Researcher: The target is a phosphopantetheine--protein transferase domain protein from Erysipelotrichaceae.

Target sequence: MIGTDIFKINRISLKESLASSILTGDEWEEYRCLRNDEQKKVYLATHFCAKEAIFKATQDQQYLSYEILHKENGSPYVKNHPEIEISISHDGEYVVSFVYIQEK

Starting nanobody, numbered sequentially along the chain: QVQLVESGGGVVQPGRSLRLSCAASGFISRIGILGWYRQAPGKQRELVASINLASGFIYYADSVKGRFTISRDNSKNTMYLQMNSLKPEDTAVYYCAKISLLRSGELYEVWGQGTQVTVSS

This is the structural model for those sequences.
């Protein structure tokens, strides 16, 4: 199963209601520690874009509940979901995410 | 369309407690947040506490952590804000809101009418 999404970073505003709508669990802790508004906008945009891609692949109505974290090398992964492979890239104004879900 | 109605505001002394209720009529989707906001005179409206409807994650503003508790009773379609150890700085009009995150990344908002909370010695 494959999902993809593209999202324009400048659609994100830095409101706590927006961040709390997108982020959950340990994502909130990572977000809170970012020191710069640009990094926070990119974080929210990448996480929203990635969760939209997960929704497109899974049709899971609870798609915003997935936790997307980063390994020490910066690579994204979905917590407790090793079956979900994810890649996220951004350049300039846009974020692109790609989700691949292995089936047994 | 959901409609929201707050109740439970009033005048209390510092250190006391109040419980606010937000009754919802209509369907609440499982995307976005249900939240409590407040607006003190001359200040911007601020998010106090929220429940993410997809994940169940609960957010509290730093100014209320440990004193306020947000909860839901789905059988009554009602959200609550338990406010303990109230301070004069908590004086505000309190609003409940349903904030839906649109796929564009924009927020769609439904607001209650507000209830006054006054903490005075």
């Amino acid at each position: 199963m494959i999902g993809t999404d593209i999202f324009k970073i400048n659609r994100i505003s830095l409101k706590e209601s927006l961040a709390s709508s997108i982020l959950t669990g340990d994502e909130w802790e990572e977000y809170r520690c970012l020191r710069n508004d640009e990094q926070k906008k990119v974080y929210l945009a990448t996480h929203f874009c990635a969760k939209e891609a997960i929704f497109k692949a899974t049709q899971d109505q609870q798609y915003l509940s997935y936790e997307i974290l980063h390994k020490e090398n910066g690579s994204p992964y979905v917590k407790n979901h090793p079956e979900i492979e994810i890649s996220i890239s951004h350049d300039g104004e846009y974020v692109v995410s790609f989700v691949y879900i292995q089936e047994k | 369309q959901v409609q929201l109605v707050e109740s439970g505001g009033g005048v209390v002394q510092p250190g006391r407690s109040l419980r606010l209720s937000c009754a919802a009529s209509g369907f609440i989707s499982r995307i976005g947040i249900l939240g409590w906001y407040r607006q003190a005179p001359g200040k911007q409206r601020e998010l106090v506490a929220s429940i993410n409807l997809a994940s169940g994650f609960i957010y509290y503003a730093d100014s209320v952590k440990g004193r306020f508790t947000i909860s839901r009773d789905n059988s009554k379609n009602t959200m609550y804000l338990q406010m303990n150890s109230l301070k004069p700085e908590d004086t505000a009009v309190y609003y409940c809101a349903k904030i839906s995150l649109l796929r564009s990344g924009e927020l769609y908002e439904v607001w209650g009418q507000g209830t006054q909370v006054t903490v005075s010695s």

Modeller: Every structure and binding outcome here is a computed prediction rather than a measurement.

Researcher: The first round puts asparagine in place of Ser55, in the nanobody's CDR2. What happens?

Modeller: Computed binding goes down, so the start remains the working design. Neither version can be placed reliably on the target, which leaves no contacts to explain the difference.

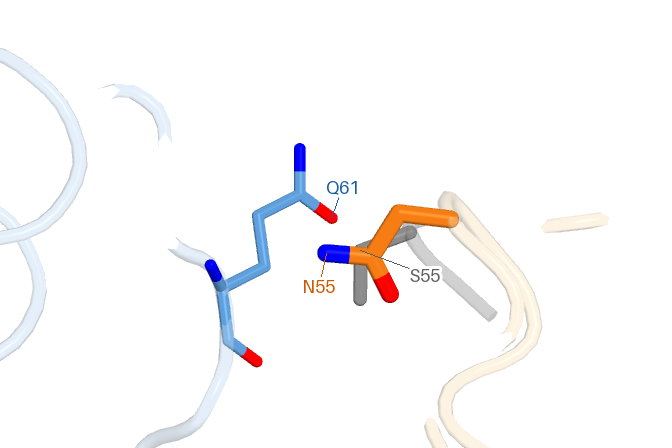
Asparagine in place of Ser55 near target Gln61, with the old binder laid onto the new pose, the old side chain gray, the new one orange and target residues blue. These views use one predicted model apiece and draw its polar contacts as dashes; the text follows the consensus of the predictions, so the two can differ.

Researcher: What about valine in place of Phe57 in CDR2, with phenylalanine in place of Arg103 in CDR3?

Modeller: The pair is predicted to be damaging and is dropped. One mutation removes an aromatic ring and the other trades a positive charge for one, but the binding mode stays uncertain, and their effects cannot be separated.

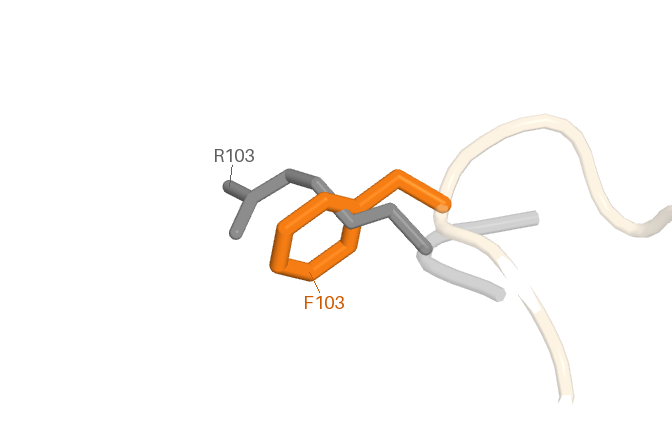
Phenylalanine in place of Arg103, with the old binder laid onto the new pose and no target residue close enough to draw.

Researcher: And lysine in place of Tyr59 in CDR2, with histidine in place of Gly105 in CDR3?

Modeller: Computed binding falls, and the start stays. The pair adds charge to one loop and bulk to the other, but without a dependable pose the cause is unknown.

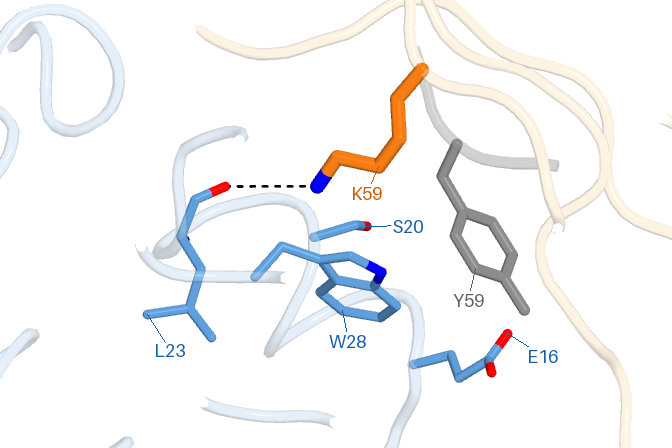
Lysine in place of Tyr59, with target Glu16, Ser20, Leu23 and Trp28.

Researcher: How does CDR3 take threonine in place of Ser100 and alanine in place of Gly105?

Modeller: Computed binding goes up, and both mutations enter the working design. The nanobody now has a credible pose, in which Ala105 rests against target Phe7 and Phe48, while Thr100 makes no consistent contact. A methyl group plausibly suits those aromatic rings, and replacing glycine may also stiffen the loop. Thr100 could help indirectly, though, so neither mutation gets sole credit.

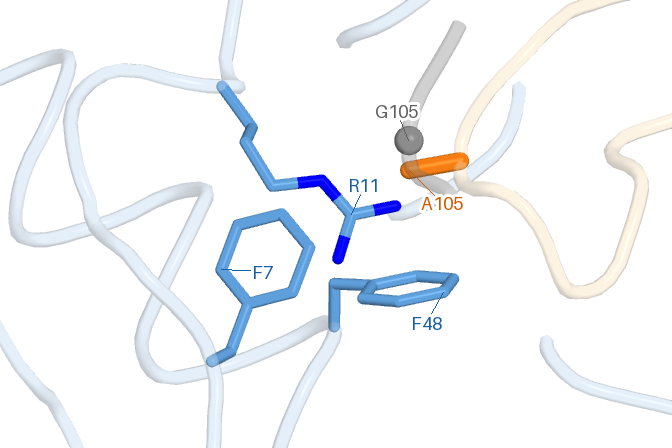
Alanine in place of Gly105, with target Phe7, Arg11 and Phe48.

Researcher: What does isoleucine in place of Tyr59 do in CDR2?

Modeller: It is predicted to be advantageous and is carried forward. Tyrosine lies against target Trp28, whereas isoleucine meets both Trp28 and Ser20, suggesting that a compact, branched side chain fits better between these helical residues.

Neighbouring contacts shift too. Binder Ser55 gains a hydrogen bond to target Thr24 and packing against Thr24 and Ser65. Binder Asn52 gives up its hydrogen bonds to target Thr24 and the Leu64 backbone, along with its packing against Leu64. The benefit may partly reflect this rearrangement.

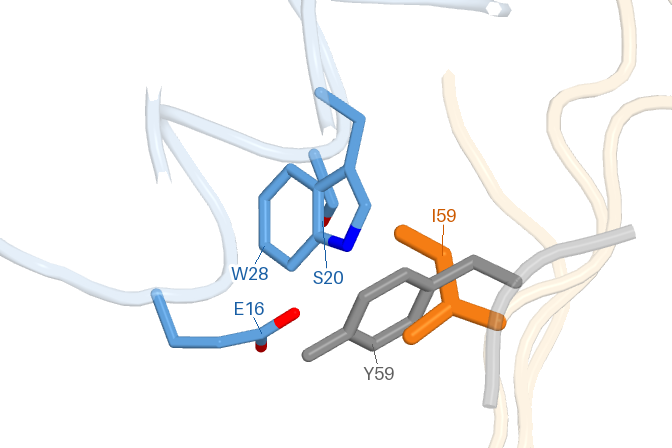
Isoleucine in place of Tyr59, with target Glu16, Ser20 and Trp28.

Researcher: Back in CDR3, what about threonine in place of Ala105?

Modeller: That lowers computed binding, so alanine stays. Both residues contact target Phe7 and Phe48. Elsewhere, binder Leu101 picks up target Leu18, while binder Arg103 loses its packing against target Glu52. Threonine's branch and hydroxyl may suit the aromatic patch less well and nudge the loop.

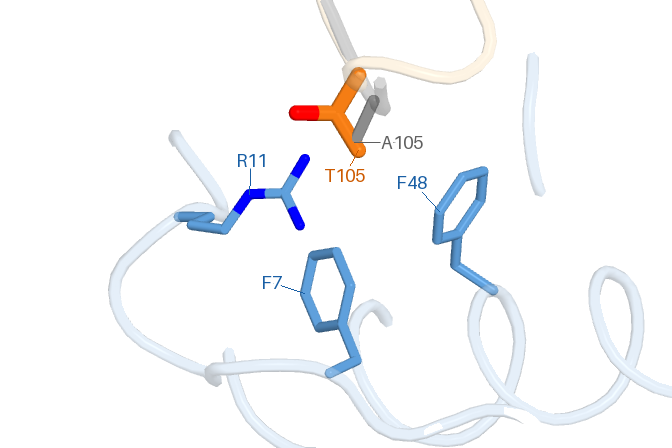
Threonine in place of Ala105, with target Phe7, Arg11 and Phe48.

Researcher: And serine in place of Ile99, in the same loop?

Modeller: The mutation is predicted to be damaging and is not kept. Isoleucine sits against target Ser17, while serine only grazes Ser21. Binder Ile33 gains contact with target Ser21, and binder Glu109 gains a hydrogen bond to target Ser17, but these apparently cannot replace isoleucine's nonpolar bulk against the helix.

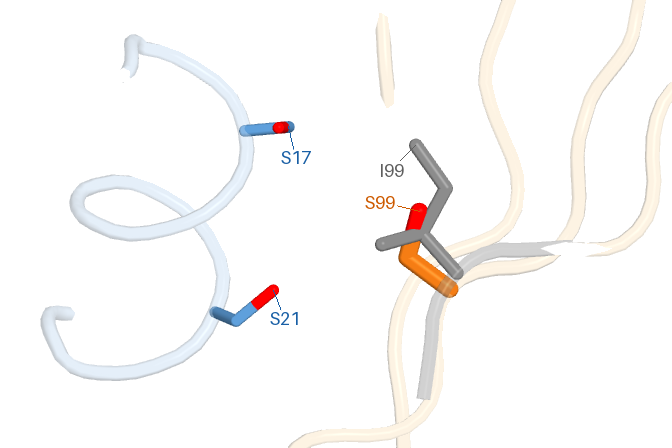
Serine in place of Ile99, with target Ser17 and Ser21.

Researcher: What follows from tyrosine in place of Ser55 in CDR2?

Modeller: Computed binding drops sharply, and serine is retained. Tyrosine keeps contact with target Ser65 and reaches Gln62, but loses the hydrogen bond and packing at Thr24. Binder Ala54 also parts from target Ser65, and binder Phe57 from target Gly25 and Trp28.

New contacts appear in the framework: binder Tyr37 meets target Ser17 and hydrogen-bonds to Ser20, and the backbone of binder Leu47 hydrogen-bonds to target Glu16. The large ring seems to shift the nanobody at the expense of CDR2's fit.

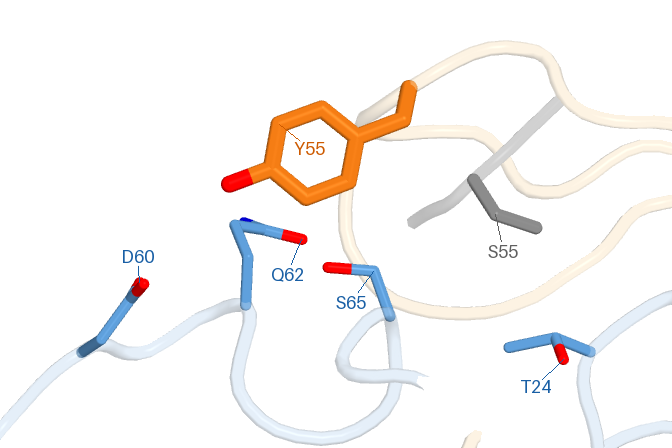
Tyrosine in place of Ser55, with target Thr24, Asp60, Gln62 and Ser65.

Researcher: How does the binder fare with histidine in place of Ile59?

Modeller: This is predicted to be severely damaging, so isoleucine stays. Histidine touches target Trp28 but misses Ser20, as tyrosine does. A close approach of positive charges, between binder Lys65 and target Arg32, disappears without rescuing the design. A flat, polar ring probably fills this space less well than a branched hydrocarbon.

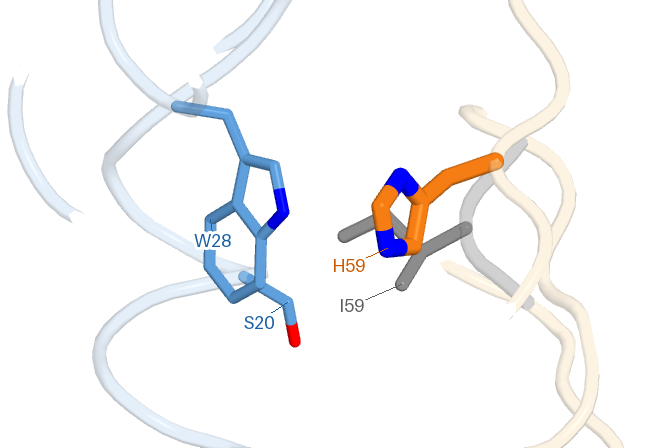
Histidine in place of Ile59, with target Ser20 and Trp28.

Researcher: What about phenylalanine in place of Leu107 in CDR3?

Modeller: Computed binding goes down steeply, and the mutation is discarded. Leucine lies against target Ser17 and Leu18; phenylalanine keeps Leu18 but exchanges Ser17 for Lys15. Both are hydrophobic, so shape probably matters, although this modest change in contacts does not explain so large a loss.

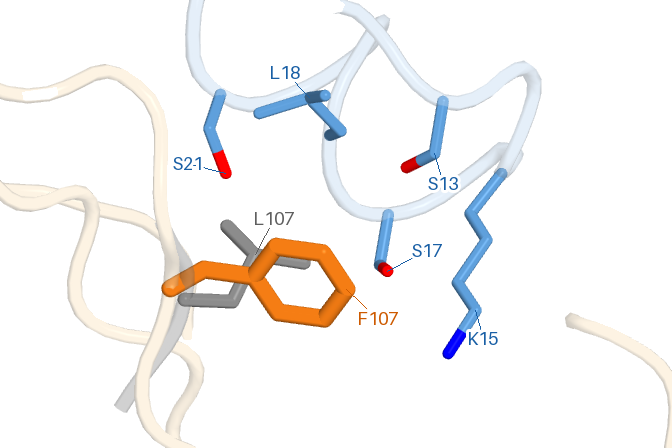
Phenylalanine in place of Leu107, with target Ser13, Lys15, Ser17, Leu18 and Ser21.

Researcher: And lysine in place of Arg103, also in CDR3?

Modeller: It is predicted to be tolerated, with computed binding about level, and the working design keeps arginine. Lysine preserves the salt bridge to target Glu52 but lacks arginine's packing against Glu52 and Phe55. The backbone hydrogen bond from binder Ser104 to target Arg11 goes too. This suggests that positive charge is the main requirement at position 103.

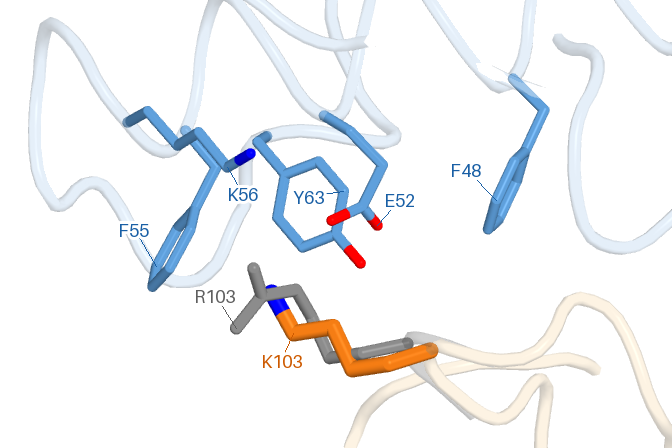
Lysine in place of Arg103, with target Phe48, Glu52, Phe55, Lys56 and Tyr63.

Researcher: What does CDR2 make of leucine in place of Ala54?

Modeller: Computed binding declines, so alanine remains. It nestles against target Leu64 and Ser65, whereas leucine contacts Gln62 and Leu64. Binder Lys65 again moves away from target Arg32 with no net benefit. The longer side chain may keep the loop from settling near target Ser65.

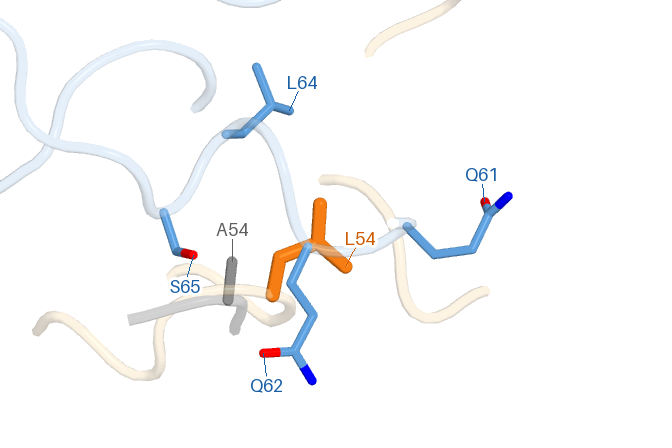
Leucine in place of Ala54, with target Gln61, Gln62, Leu64 and Ser65.

Researcher: What happens with glycine in place of Leu101 in CDR3?

Modeller: It is predicted to be highly damaging, and leucine is kept. Leucine reaches target Ser21, Ile22, Phe48 and Leu64, a largely hydrophobic patch assembled from distant parts of the chain. With glycine, the nanobody no longer has a reliable placement. Leucine probably acts as an anchor, and glycine both removes it and loosens the backbone.

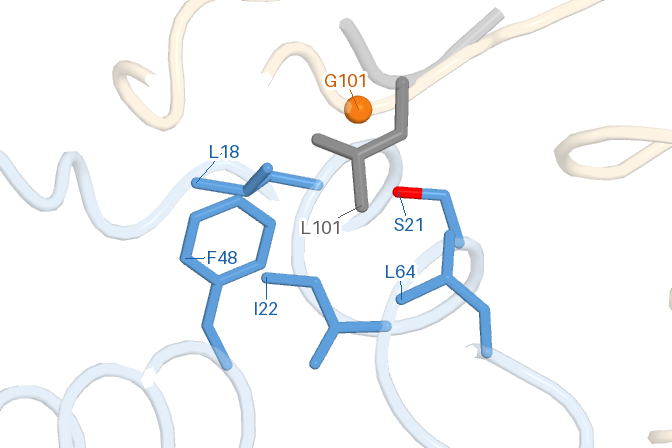
Glycine in place of Leu101, with target Leu18, Ser21, Ile22, Phe48 and Leu64.

Researcher: This round combines arginine in place of Asn52 with phenylalanine in place of Ile59, both in CDR2. What is the result?

Modeller: Computed binding falls a long way, and neither is adopted. In the working design, Asn52 hydrogen-bonds to the backbone of target Ser20, and binder Ile59 contacts target Ser20 and Trp28. The variant's pose is too uncertain to read. Larger side chains may crowd this stretch of helix, but either mutation could be responsible.

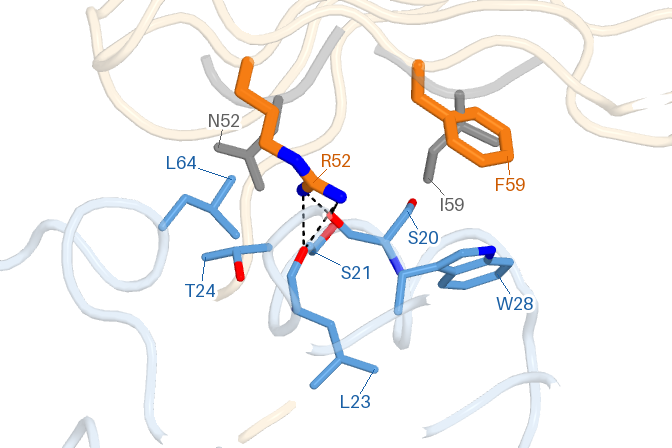
Arginine in place of Asn52 and phenylalanine in place of Ile59, with target Ser20, Ser21, Leu23, Thr24, Trp28 and Leu64.

Researcher: And in CDR3, arginine in place of Ser104 with aspartate in place of Leu107?

Modeller: Together they are predicted to be damaging, leaving the working design unchanged. The backbone hydrogen bond from Ser104 to target Arg11 gives way to an arginine pressed against that same positive residue. Asp107 forms a salt bridge with target Lys15 but forfeits leucine's contacts with Ser17 and Leu18.

Binder Arg103 also loses its salt bridge to target Glu52 and its packing against Glu52 and Phe55. In return, binder Ile33 meets target Ser21, and binder Asn52 hydrogen-bonds to the backbone of target Leu23. Repulsion and lost contacts plausibly outweigh the gains, though each mutation's share is unknown.

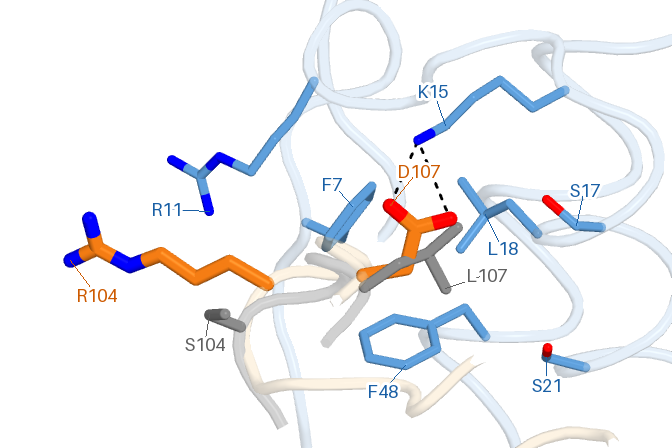
Arginine in place of Ser104 and aspartate in place of Leu107, with target residues including Arg11, Lys15, Ser17 and Leu18.

Researcher: How about isoleucine in place of Ser55 in CDR2?

Modeller: Computed binding goes down, so serine stays. Isoleucine retains contact with target Ser65 but leaves Thr24, and it has no hydroxyl for hydrogen bonding. Binder Ala54 loses target Ser65, and binder Phe57 loses target Trp28. In the framework, binder Leu47 gains a backbone hydrogen bond to target Glu16 and contact with Trp28, while binder Lys65 forms a salt bridge with target Glu29. As with tyrosine, extra bulk appears to unseat CDR2.

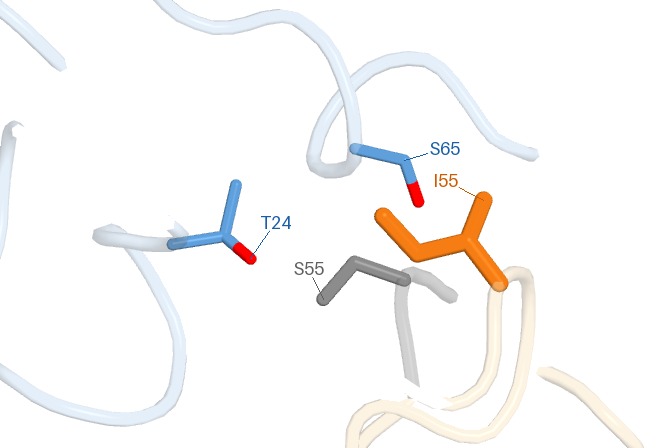
Isoleucine in place of Ser55, with target Thr24 and Ser65.

Researcher: What does asparagine in place of Ile31 do in CDR1?

Modeller: It is predicted to be advantageous and joins the working design. Both side chains only brush target Gln61 and Leu64, so the contacts do not explain the gain. A polar residue may simply suit a position at the edge of the interface.

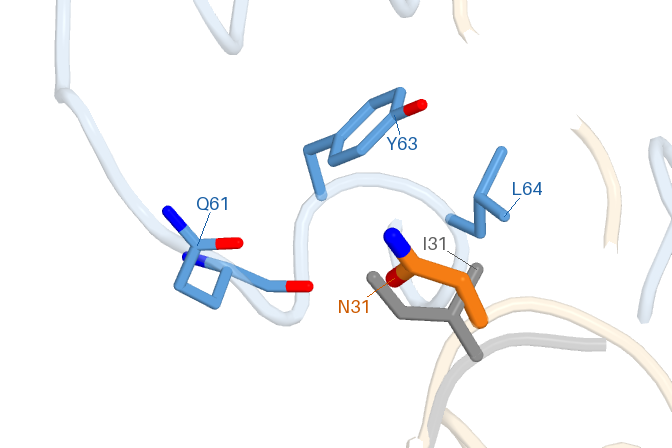
Asparagine in place of Ile31, with target Gln61, Tyr63 and Leu64.

Researcher: And serine in place of Arg30 in CDR1, with tyrosine in place of Ile59 in CDR2?

Modeller: The pair lowers computed binding and is set aside. Serine hydrogen-bonds to target Gln62, where arginine provides packing. Tyrosine keeps target Trp28 but loses Ser20, and binder Lys65 moves clear of target Arg32. The earlier comparison of tyrosine with isoleucine makes position 59 a plausible cause, but serine's own effect is not isolated.

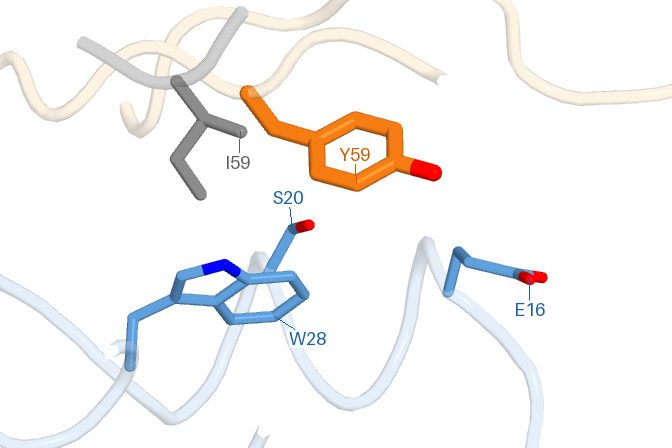
Tyrosine in place of Ile59, with target Glu16, Ser20 and Trp28.

Researcher: Which variant ranks highest overall?

Modeller: The one carrying asparagine in place of Ile31, isoleucine in place of Tyr59, threonine in place of Ser100 and alanine in place of Gly105. Its computed binding is far above the start's, and its interface is confidently predicted.

Its sequence: QVQLVESGGGVVQPGRSLRLSCAASGFISRNGILGWYRQAPGKQRELVASINLASGFIIYADSVKGRFTISRDNSKNTMYLQMNSLKPEDTAVYYCAKITLLRSAELYEVWGQGTQVTVSS

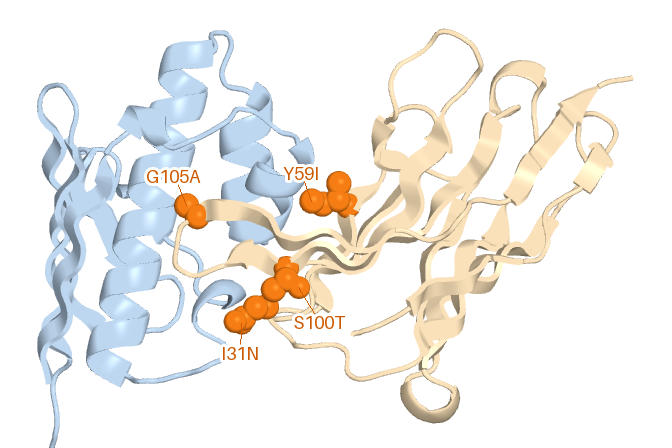
The whole final complex, with the target pale blue, the binder pale orange and side chains that differ from the start as orange spheres.

Researcher: So what does this target want from a binder?

Modeller: In CDR3, the predictions favor well-fitted aliphatic side chains: Leu101 in the patch around target Ile22, Phe48 and Leu64, Ile99 and Leu107 along the helix bearing target Ser17, and a small Ala105 against target Phe7 and Phe48. Position 103 suits either arginine or lysine, paired with target Glu52.

In CDR2, they favor compact residues: Asn52 hydrogen-bonding to the backbone of target Ser20, Ala54 beside target Leu64 and Ser65, and Ser55 hydrogen-bonding to target Thr24. Binder Phe57 and Ile59 supply nonpolar contact with target Trp28. Outside these loops, asparagine is preferred to isoleucine at binder position 31, and framework Asp62 forms a modelled salt bridge with target Arg32.

The predictions argue against enlarging binder positions 54, 55 or 105 any further, placing rings at 59 or 107, and stripping the hydrophobic side chains from 99 or 101. Positive charge facing target Arg11 also looks unfavorable, though that evidence comes from paired mutations.